Engineer: The target is a Brassica protein containing a large ribosomal subunit protein eL19 domain.

Target sequence: MNRLRVLRRFLLNYREKNKIDKHMYHDMYKKVKGGVFKNKRVLMESIHKSKVEQAREKTLSDQFEAKRVKNKARKERKFARKEERLARGAGGGEIAVVS

Starting antibody Fv, with heavy (H:) and light (L:) chains each numbered sequentially: VH: QVQLVQSGAEVKKPGSSVKVSCKASGYSITDSAMHWVRQAPGQGLEWIGYISPGYGKIEYNQKFKDKATITADESTNTAYMELSSLRSEDTAVYYCARALLYLLYWGQGTLVTVSS VL: DIQMTQSPSTLSASVGDRVTITCSASSSVVDFHWYQQKPGKAPKLLIYTASYLYSGVPARFSGSGSGTEFTLTISSLQPDDFATYYCHQDESNPETFGQGTKVEVK

This is the structural model for those sequences.
Amino acid sequence: MNRLRVLRRFLLNYREKNKIDKHMYHDMYKKVKGGVFKNKRVLMESIHKSKVEQAREKTLSDQFEAKRVKNKARKERKFARKEERLARGAGGGEIAVVS
Amino acid sequence: QVQLVQSGAEVKKPGSSVKVSCKASGYSITDSAMHWVRQAPGQGLEWIGYISPGYGKIEYNQKFKDKATITADESTNTAYMELSSLRSEDTAVYYCARALLYLLYWGQGTLVTVSS
Amino acid sequence: DIQMTQSPSTLSASVGDRVTITCSASSSVVDFHWYQQKPGKAPKLLIYTASYLYSGVPARFSGSGSGTEFTLTISSLQPDDFATYYCHQDESNPETFGQGTKVEVK
């Protein structure tokens, strides 16, 4: 009981200092209530890990979006070449199994 | 690019006051806390307090509660610290610092010299 | 108030030396950080949460410890490392710094 009260107060202080946003505050609050963190050190290490992971996920999301745009452009070029080939009657050539 | 630019050096007489500014660029001052830290010549670092404009929260080191007044102006993206009843012991470099999980972005410092 | 006591206050060392600086807190802290400061400059974050190296900080810097005892180590001192180092706790009001450790050329 006193341990949970200490951890919750620590989270509130972090939110008030703008160290975590509302979403991370809510997520960590649920984990504290669930007994996930045995002490303050473990909680703070989890908060830090989550912030690093959020930054990494954003980087990966940006990279995936850039790759998706490139792949779409490549697919459009490949499709245009296939249509051009079929229109000329040069022989169907590439039949790819769509998956 | 996050940058904190502080107002220039001040020379003040005992009993007067000074207001140091800290203009932020590259982010909104409502997104994090702004701390104030001082360093007397040849001495270590001393925490004064912070303002978190997004939560309307201000905390002071009790030592400075009657000395320093920390404010922020959202419209100019600028934090301020006013020092009152200046004494020679208040001669120091005063820093603003943006806090994330730690004090990461620091202003260049403002030298306040109090002498008769 | 949590008192932060650094040792030593001054350390004379040569390039290539292994440098160790300690910081004792008067009560247990987790929000513990190391800063480097050069004359006329603002402090720079080196290590956060006792042991995590901040981005762009050379790998020769490391931090260890927990509870009340913390250590900053420079594995092979470089000319750029002659500076003053501060420990900092950001867990309890007032936030406090150690008194500093000046690392100077031997």

Analyst: Every structure and binding outcome here is a model's prediction rather than a measurement.

Engineer: The first step is H:A33L/L:D31N. H:Ala33 grazes target Lys17 and Asn18, while L:Asp31 hydrogen-bonds to target Tyr14 and rests against Met44. What happens?

Analyst: The pair is predicted to weaken binding. No reliable placement emerges, so neither change can be singled out.

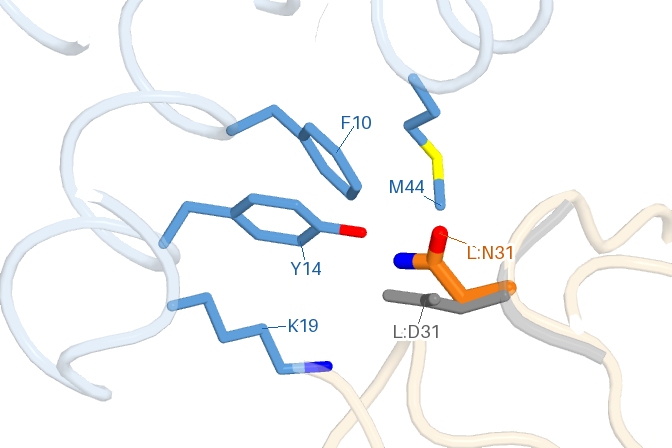
L:D31N near target Tyr14 and Met44, with the old side chain gray, the new one orange and target residues blue. Only one of the repeated predictions is pictured each time, with dashes for its possible hydrogen bonds; the text goes by what most predictions agree on, which may be fewer bonds.

Engineer: What about H:Y55R? This CDR-H2 tyrosine lies against target Arg15, Glu16 and Asn18.

Analyst: It comes out far ahead in the prediction and becomes the baseline. Arginine touches target Arg15 and Asn18 and hydrogen-bonds to the Arg15 backbone, despite their like charges. H:Asp31, H:Ala33 and H:Tyr50 gain contacts, though H:Ser52 loses its bond to target Asn18 and L:Asp31 its contact with Met44. The heavy loops may settle better around this helix end.

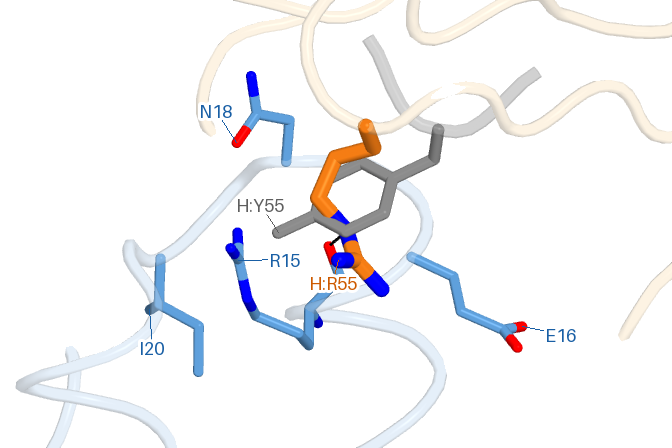
H:Y55R beside target Arg15, Glu16 and Asn18.

Engineer: Next is H:S52N, where serine hydrogen-bonds to the backbone of target Glu16.

Analyst: That is expected to be a much weaker binder. Its position is uncertain, leaving no contacts to explain why.

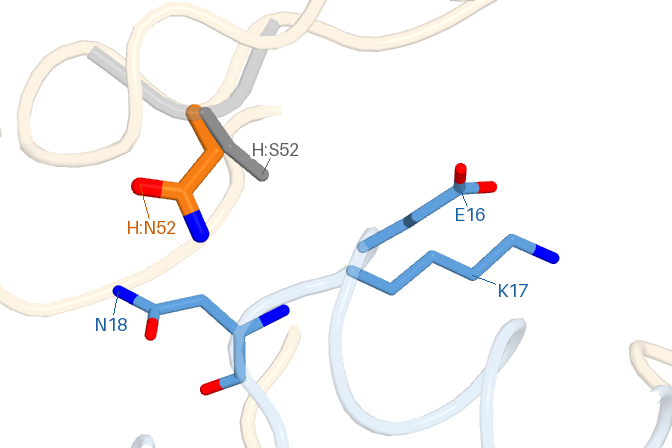
H:S52N beside target Glu16, Lys17 and Asn18.

Engineer: And H:A33T/L:T49V? The alanine sits against target Lys17, the threonine against target Met44.

Analyst: The variant falls far behind in the prediction, without a dependable binding arrangement. Crowding by a branched side chain at H:33 or loss of the hydroxyl at L:49 could be responsible.

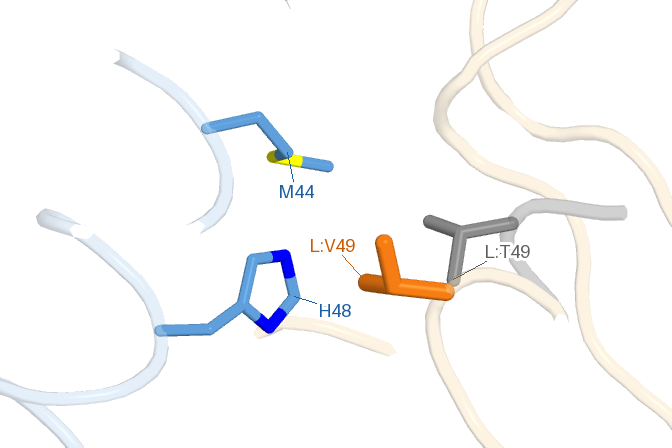
L:T49V near target Met44 and His48.

Engineer: How does H:D31F/H:S32N/H:S52G fare? The H:Asp31 backbone bonds to target Asn18, which H:Ser32 brushes, and H:Ser52 bonds to target Glu16.

Analyst: It is predicted to be strongly deleterious, and the complex is unresolved. Glycine removes a hydroxyl and may loosen the loop, but the CDR-H1 changes could matter as much.

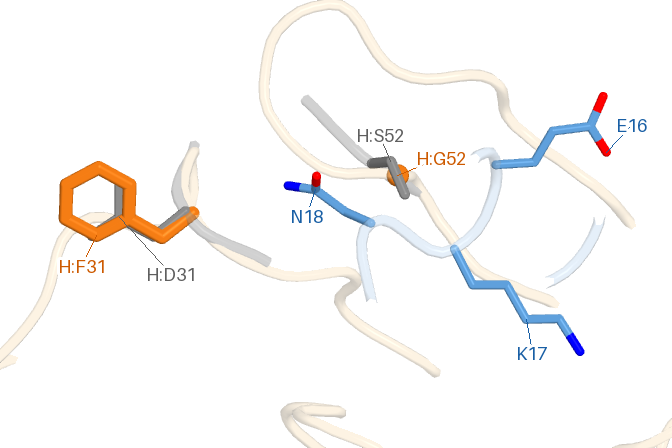
H:S52G and H:D31F near target Glu16, Lys17 and Asn18.

Engineer: Consider H:S52N/H:G54L. The serine holds the backbone of target Glu16, while the glycine has no steady partner.

Analyst: This comes out behind in the prediction. H:Asn52 keeps that bond and adds one to target Asn18, which H:Leu54 skims. However, H:Arg55 and L:Asp90 lose hydrogen bonds to target Arg15 and Lys17 respectively, perhaps outweighing the gain.

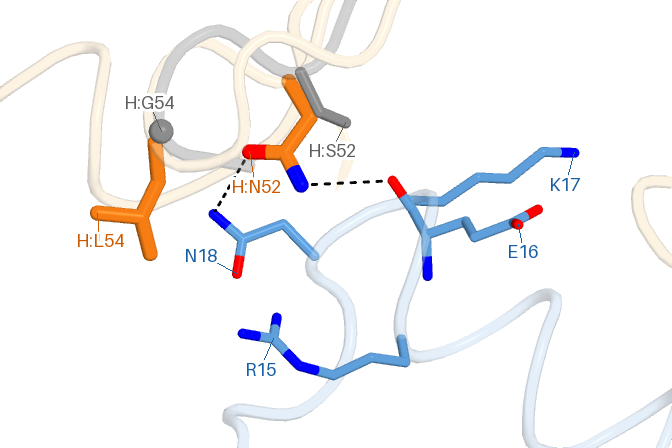
H:S52N/H:G54L alongside target Arg15 through Asn18.

Engineer: What of H:R55S/L:E91I? The arginine contacts target Arg15 and Asn18. The glutamate forms a salt bridge with target Lys40, touches Phe10 and bonds through its backbone to Asn13.

Analyst: Binding is predicted to weaken sharply, with no trustworthy placement. Isoleucine cannot form the salt bridge and serine lacks arginine's reach, so either may contribute.

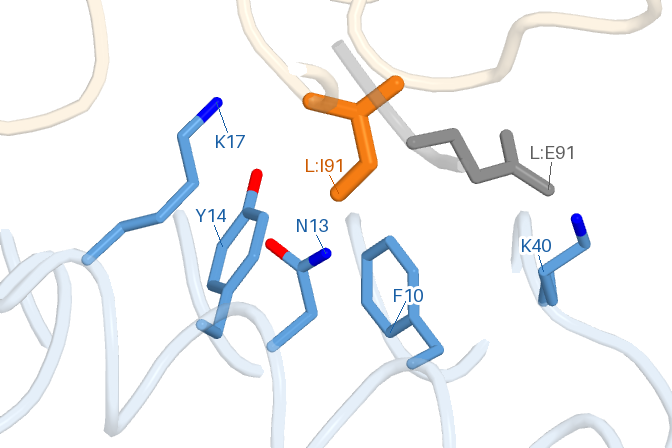
L:E91I near target Phe10, Asn13 and Lys40.

Engineer: Then H:T30S/L:V30G. The threonine grazes target Asn18, and the valine nestles against target Lys40, Arg41 and Met44.

Analyst: A far weaker binder is expected, and its contacts are unclear. Removing valine's nonpolar surface from that helix is a plausible cause, though it is not isolated.

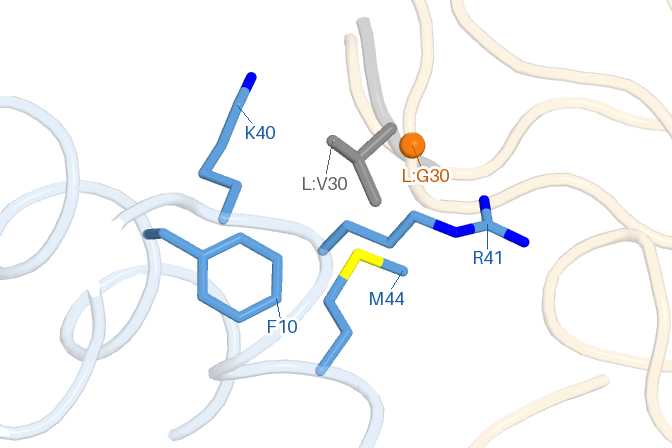
L:V30G near target Lys40, Arg41 and Met44.

Engineer: What does H:G54L do alone, given that the glycine makes no lasting contact?

Analyst: It is predicted to be highly deleterious on this baseline. Without a settled complex, the contacts offer no explanation.

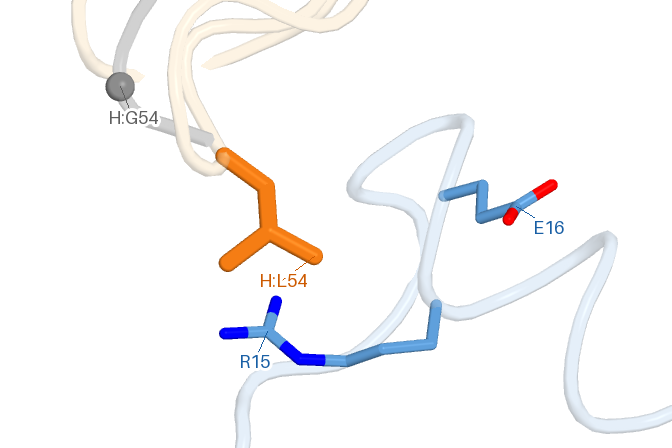
H:G54L near target Arg15 and Glu16.

Engineer: Now H:S52N/L:D31S. The serine bonds to target Glu16, while the aspartate touches target Phe10 and hydrogen-bonds to Tyr14.

Analyst: Together they are predicted to strengthen binding, and both enter the baseline. H:Asn52 bonds to target Asn18 and the Glu16 backbone. L:Ser31 makes only glancing contacts, and L:Val30 gains target Phe10, although bonds to target Arg15 and Asn13 disappear. Since H:S52N alone falls far behind, L:D31S makes the difference here, possibly because a small neutral residue suits the largely nonpolar patch.

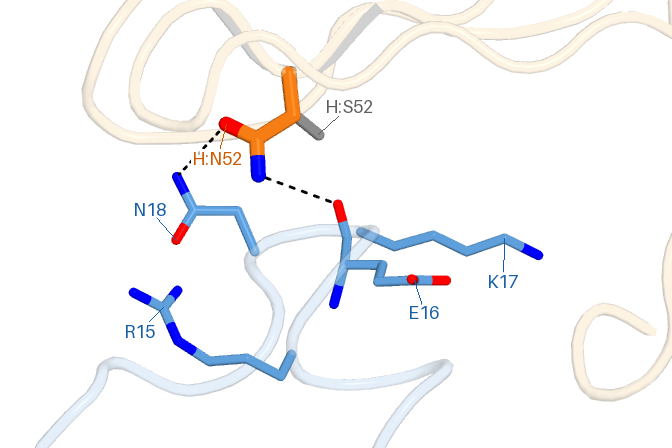
H:S52N alongside target Arg15 through Asn18.

Engineer: How about H:L100T/H:L104D/L:V29I? H:Leu100 brushes target Lys19, and the others have no steady contact.

Analyst: The step is predicted to be neutral, so the baseline stays. H:Thr100 and L:Ser28 gain backbone bonds to target Lys19 and Lys40 respectively, and L:Ser31 bonds to target Tyr14. Losing the salt bridge between H:Lys57 and target Glu16 may offset these.

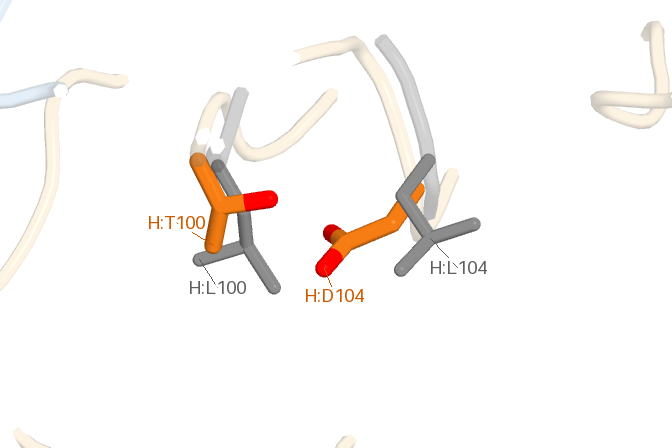
H:L100T and H:L104D, with no target residue close enough to draw.

Engineer: And H:Y50F/H:N52D/L:S31A? The tyrosine lies against target Glu16 and Lys17, and the asparagine bonds to Glu16 and Asn18. The serine skims target Phe10, Tyr14 and Met44.

Analyst: That is expected to be a weaker binder. Phenylalanine and alanine preserve their contacts, but H:Asp52 loses both hydrogen bonds. Its side chain cannot donate them and brings negative charge near target Glu16, making it the likeliest cause, even though H:Arg55 gains bonds.

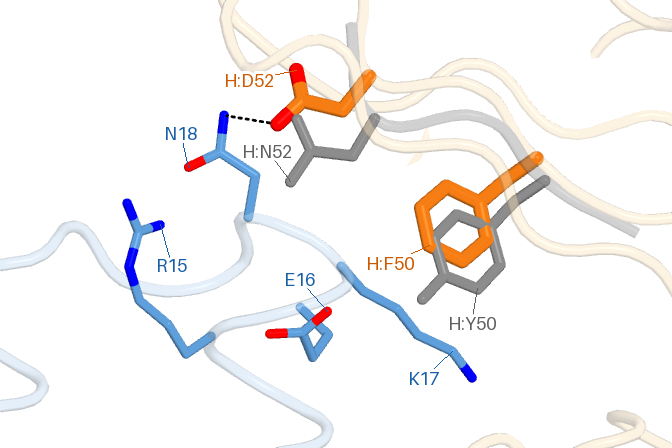
H:N52D and H:Y50F near target Glu16, Lys17 and Asn18.

Engineer: Next comes H:G54L/H:L103I/L:V29I. None of the old residues steadily touches the target.

Analyst: The trio comes out ahead in the prediction and is carried forward. H:Leu54 grazes target Asn18, L:Ile29 grazes target Lys40, and H:Ile103 has no steady partner. The L:Ser28 backbone bonds to target Lys40, as in the earlier step containing L:V29I. Isoleucine may therefore reposition CDR-L1, but no single change earns the credit.

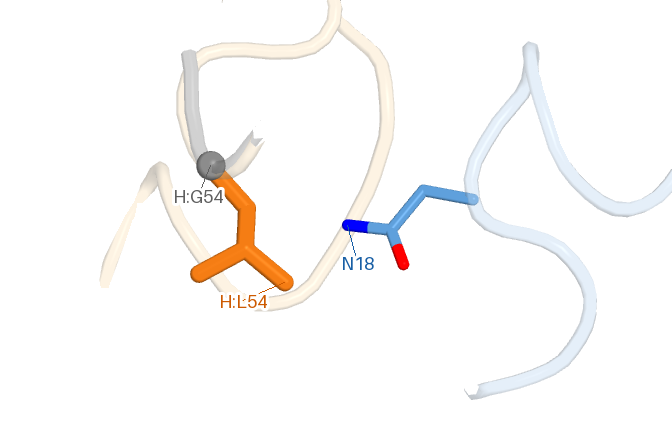
H:G54L beside target Asn18.

Engineer: What follows from H:N52S/H:R55Y/H:L100T? The asparagine bonds to target Glu16 and Asn18, the arginine leans on Arg15, and the leucine brushes Lys19.

Analyst: Predicted binding is about level, and the baseline holds. Serine keeps only the bond to target Glu16, and H:Lys57 loses its salt bridge. Tyrosine touches target Asn18 and bonds to the Ile20 backbone, which may compensate.

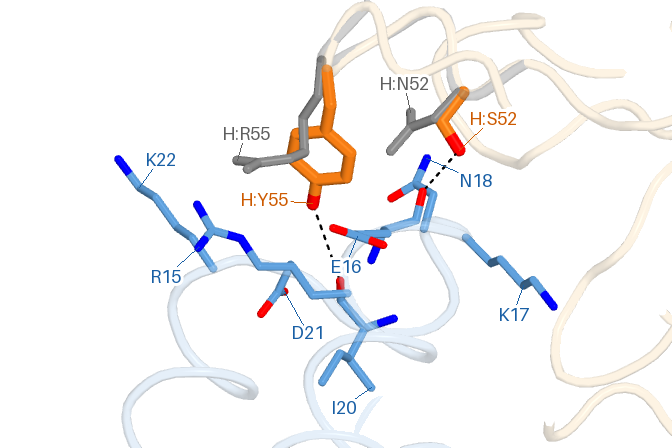
H:R55Y and H:N52S near target Glu16, Asn18 and Ile20.

Engineer: Take H:L101Q/L:S31M/L:N93W. The leucine contacts target Tyr14, His48 and Lys51, and its backbone bonds to Lys19. The serine skims target Tyr14 and Met44, and the asparagine bonds to Lys17.

Analyst: These are predicted to weaken binding greatly, leaving no credible placement. Polar glutamine may suit leucine's site poorly, or the larger light-chain residues may crowd the interface.

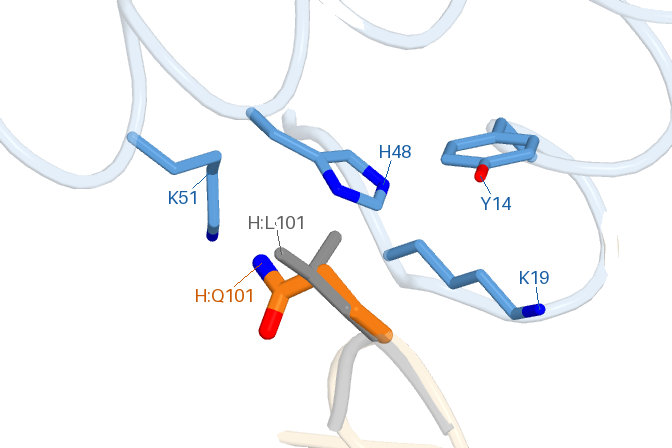
H:L101Q among target Tyr14, Lys19, His48 and Lys51.

Engineer: And H:R55Y/L:E91R? The arginine rests against target Arg15, while the glutamate touches target Phe10 and pairs with Lys40.

Analyst: This lands far behind in the prediction, with no reliable complex. Tyrosine at H:55 is tolerated in other combinations, so suspicion falls on repulsion between L:Arg91 and target Lys40.

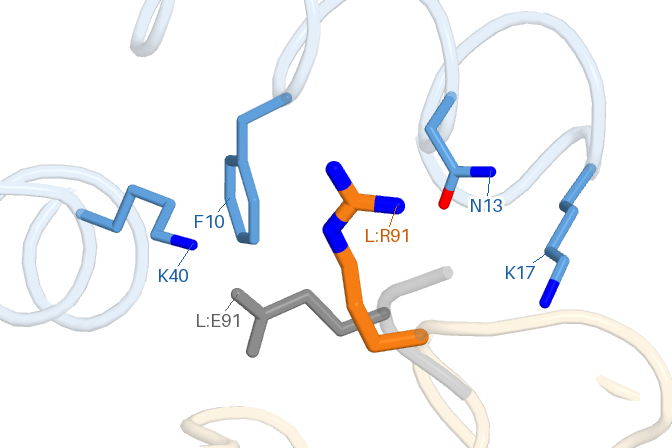
L:E91R near target Phe10 and Lys40.

Engineer: Which design is best overall?

Analyst: The one carrying H:S52N/H:G54L/H:Y55R/H:L103I/L:V29I/L:D31S. It has a confidently modelled interface and is expected to be a much stronger binder than the starting antibody.

Its sequence: VH: QVQLVQSGAEVKKPGSSVKVSCKASGYSITDSAMHWVRQAPGQGLEWIGYINPLRGKIEYNQKFKDKATITADESTNTAYMELSSLRSEDTAVYYCARALLYILYWGQGTLVTVSS VL: DIQMTQSPSTLSASVGDRVTITCSASSSIVSFHWYQQKPGKAPKLLIYTASYLYSGVPARFSGSGSGTEFTLTISSLQPDDFATYYCHQDESNPETFGQGTKVEVK

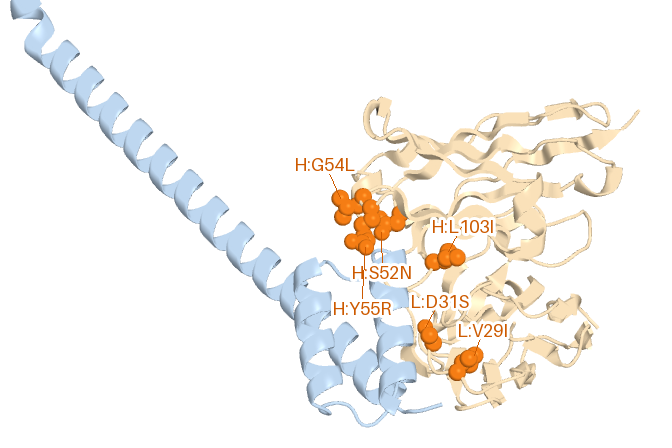
The final complex, with the target pale blue, the binder pale orange and side chains that differ from the start as orange spheres.

Engineer: What does this target want from a binder?

Analyst: The predictions favor acidic CDR-L3 side chains facing the target's lysines: L:Asp90 with Lys19, L:Glu91 with Lys40, and L:Glu95 with Lys17. They also favor nonpolar packing, with L:Val30 against target Phe10 and Met44, and H:Leu101 against target Tyr14, His48 and Lys51.

Along target Arg15 through Asn18, the favored CDR-H2 offers an aromatic ring at H:50, a neutral hydrogen-bond donor at H:52, arginine or in some combinations tyrosine at H:55, and H:Lys57 opposite Glu16.

The predictions argue against removing the charge at L:91, stripping nonpolar surface from L:30 or H:101, enlarging H:Ala33 or placing an acid at H:52, although each warning rests on combined changes. Context matters too: H:S52N and H:G54L are each predicted to be strongly deleterious alone, yet both belong to the best design.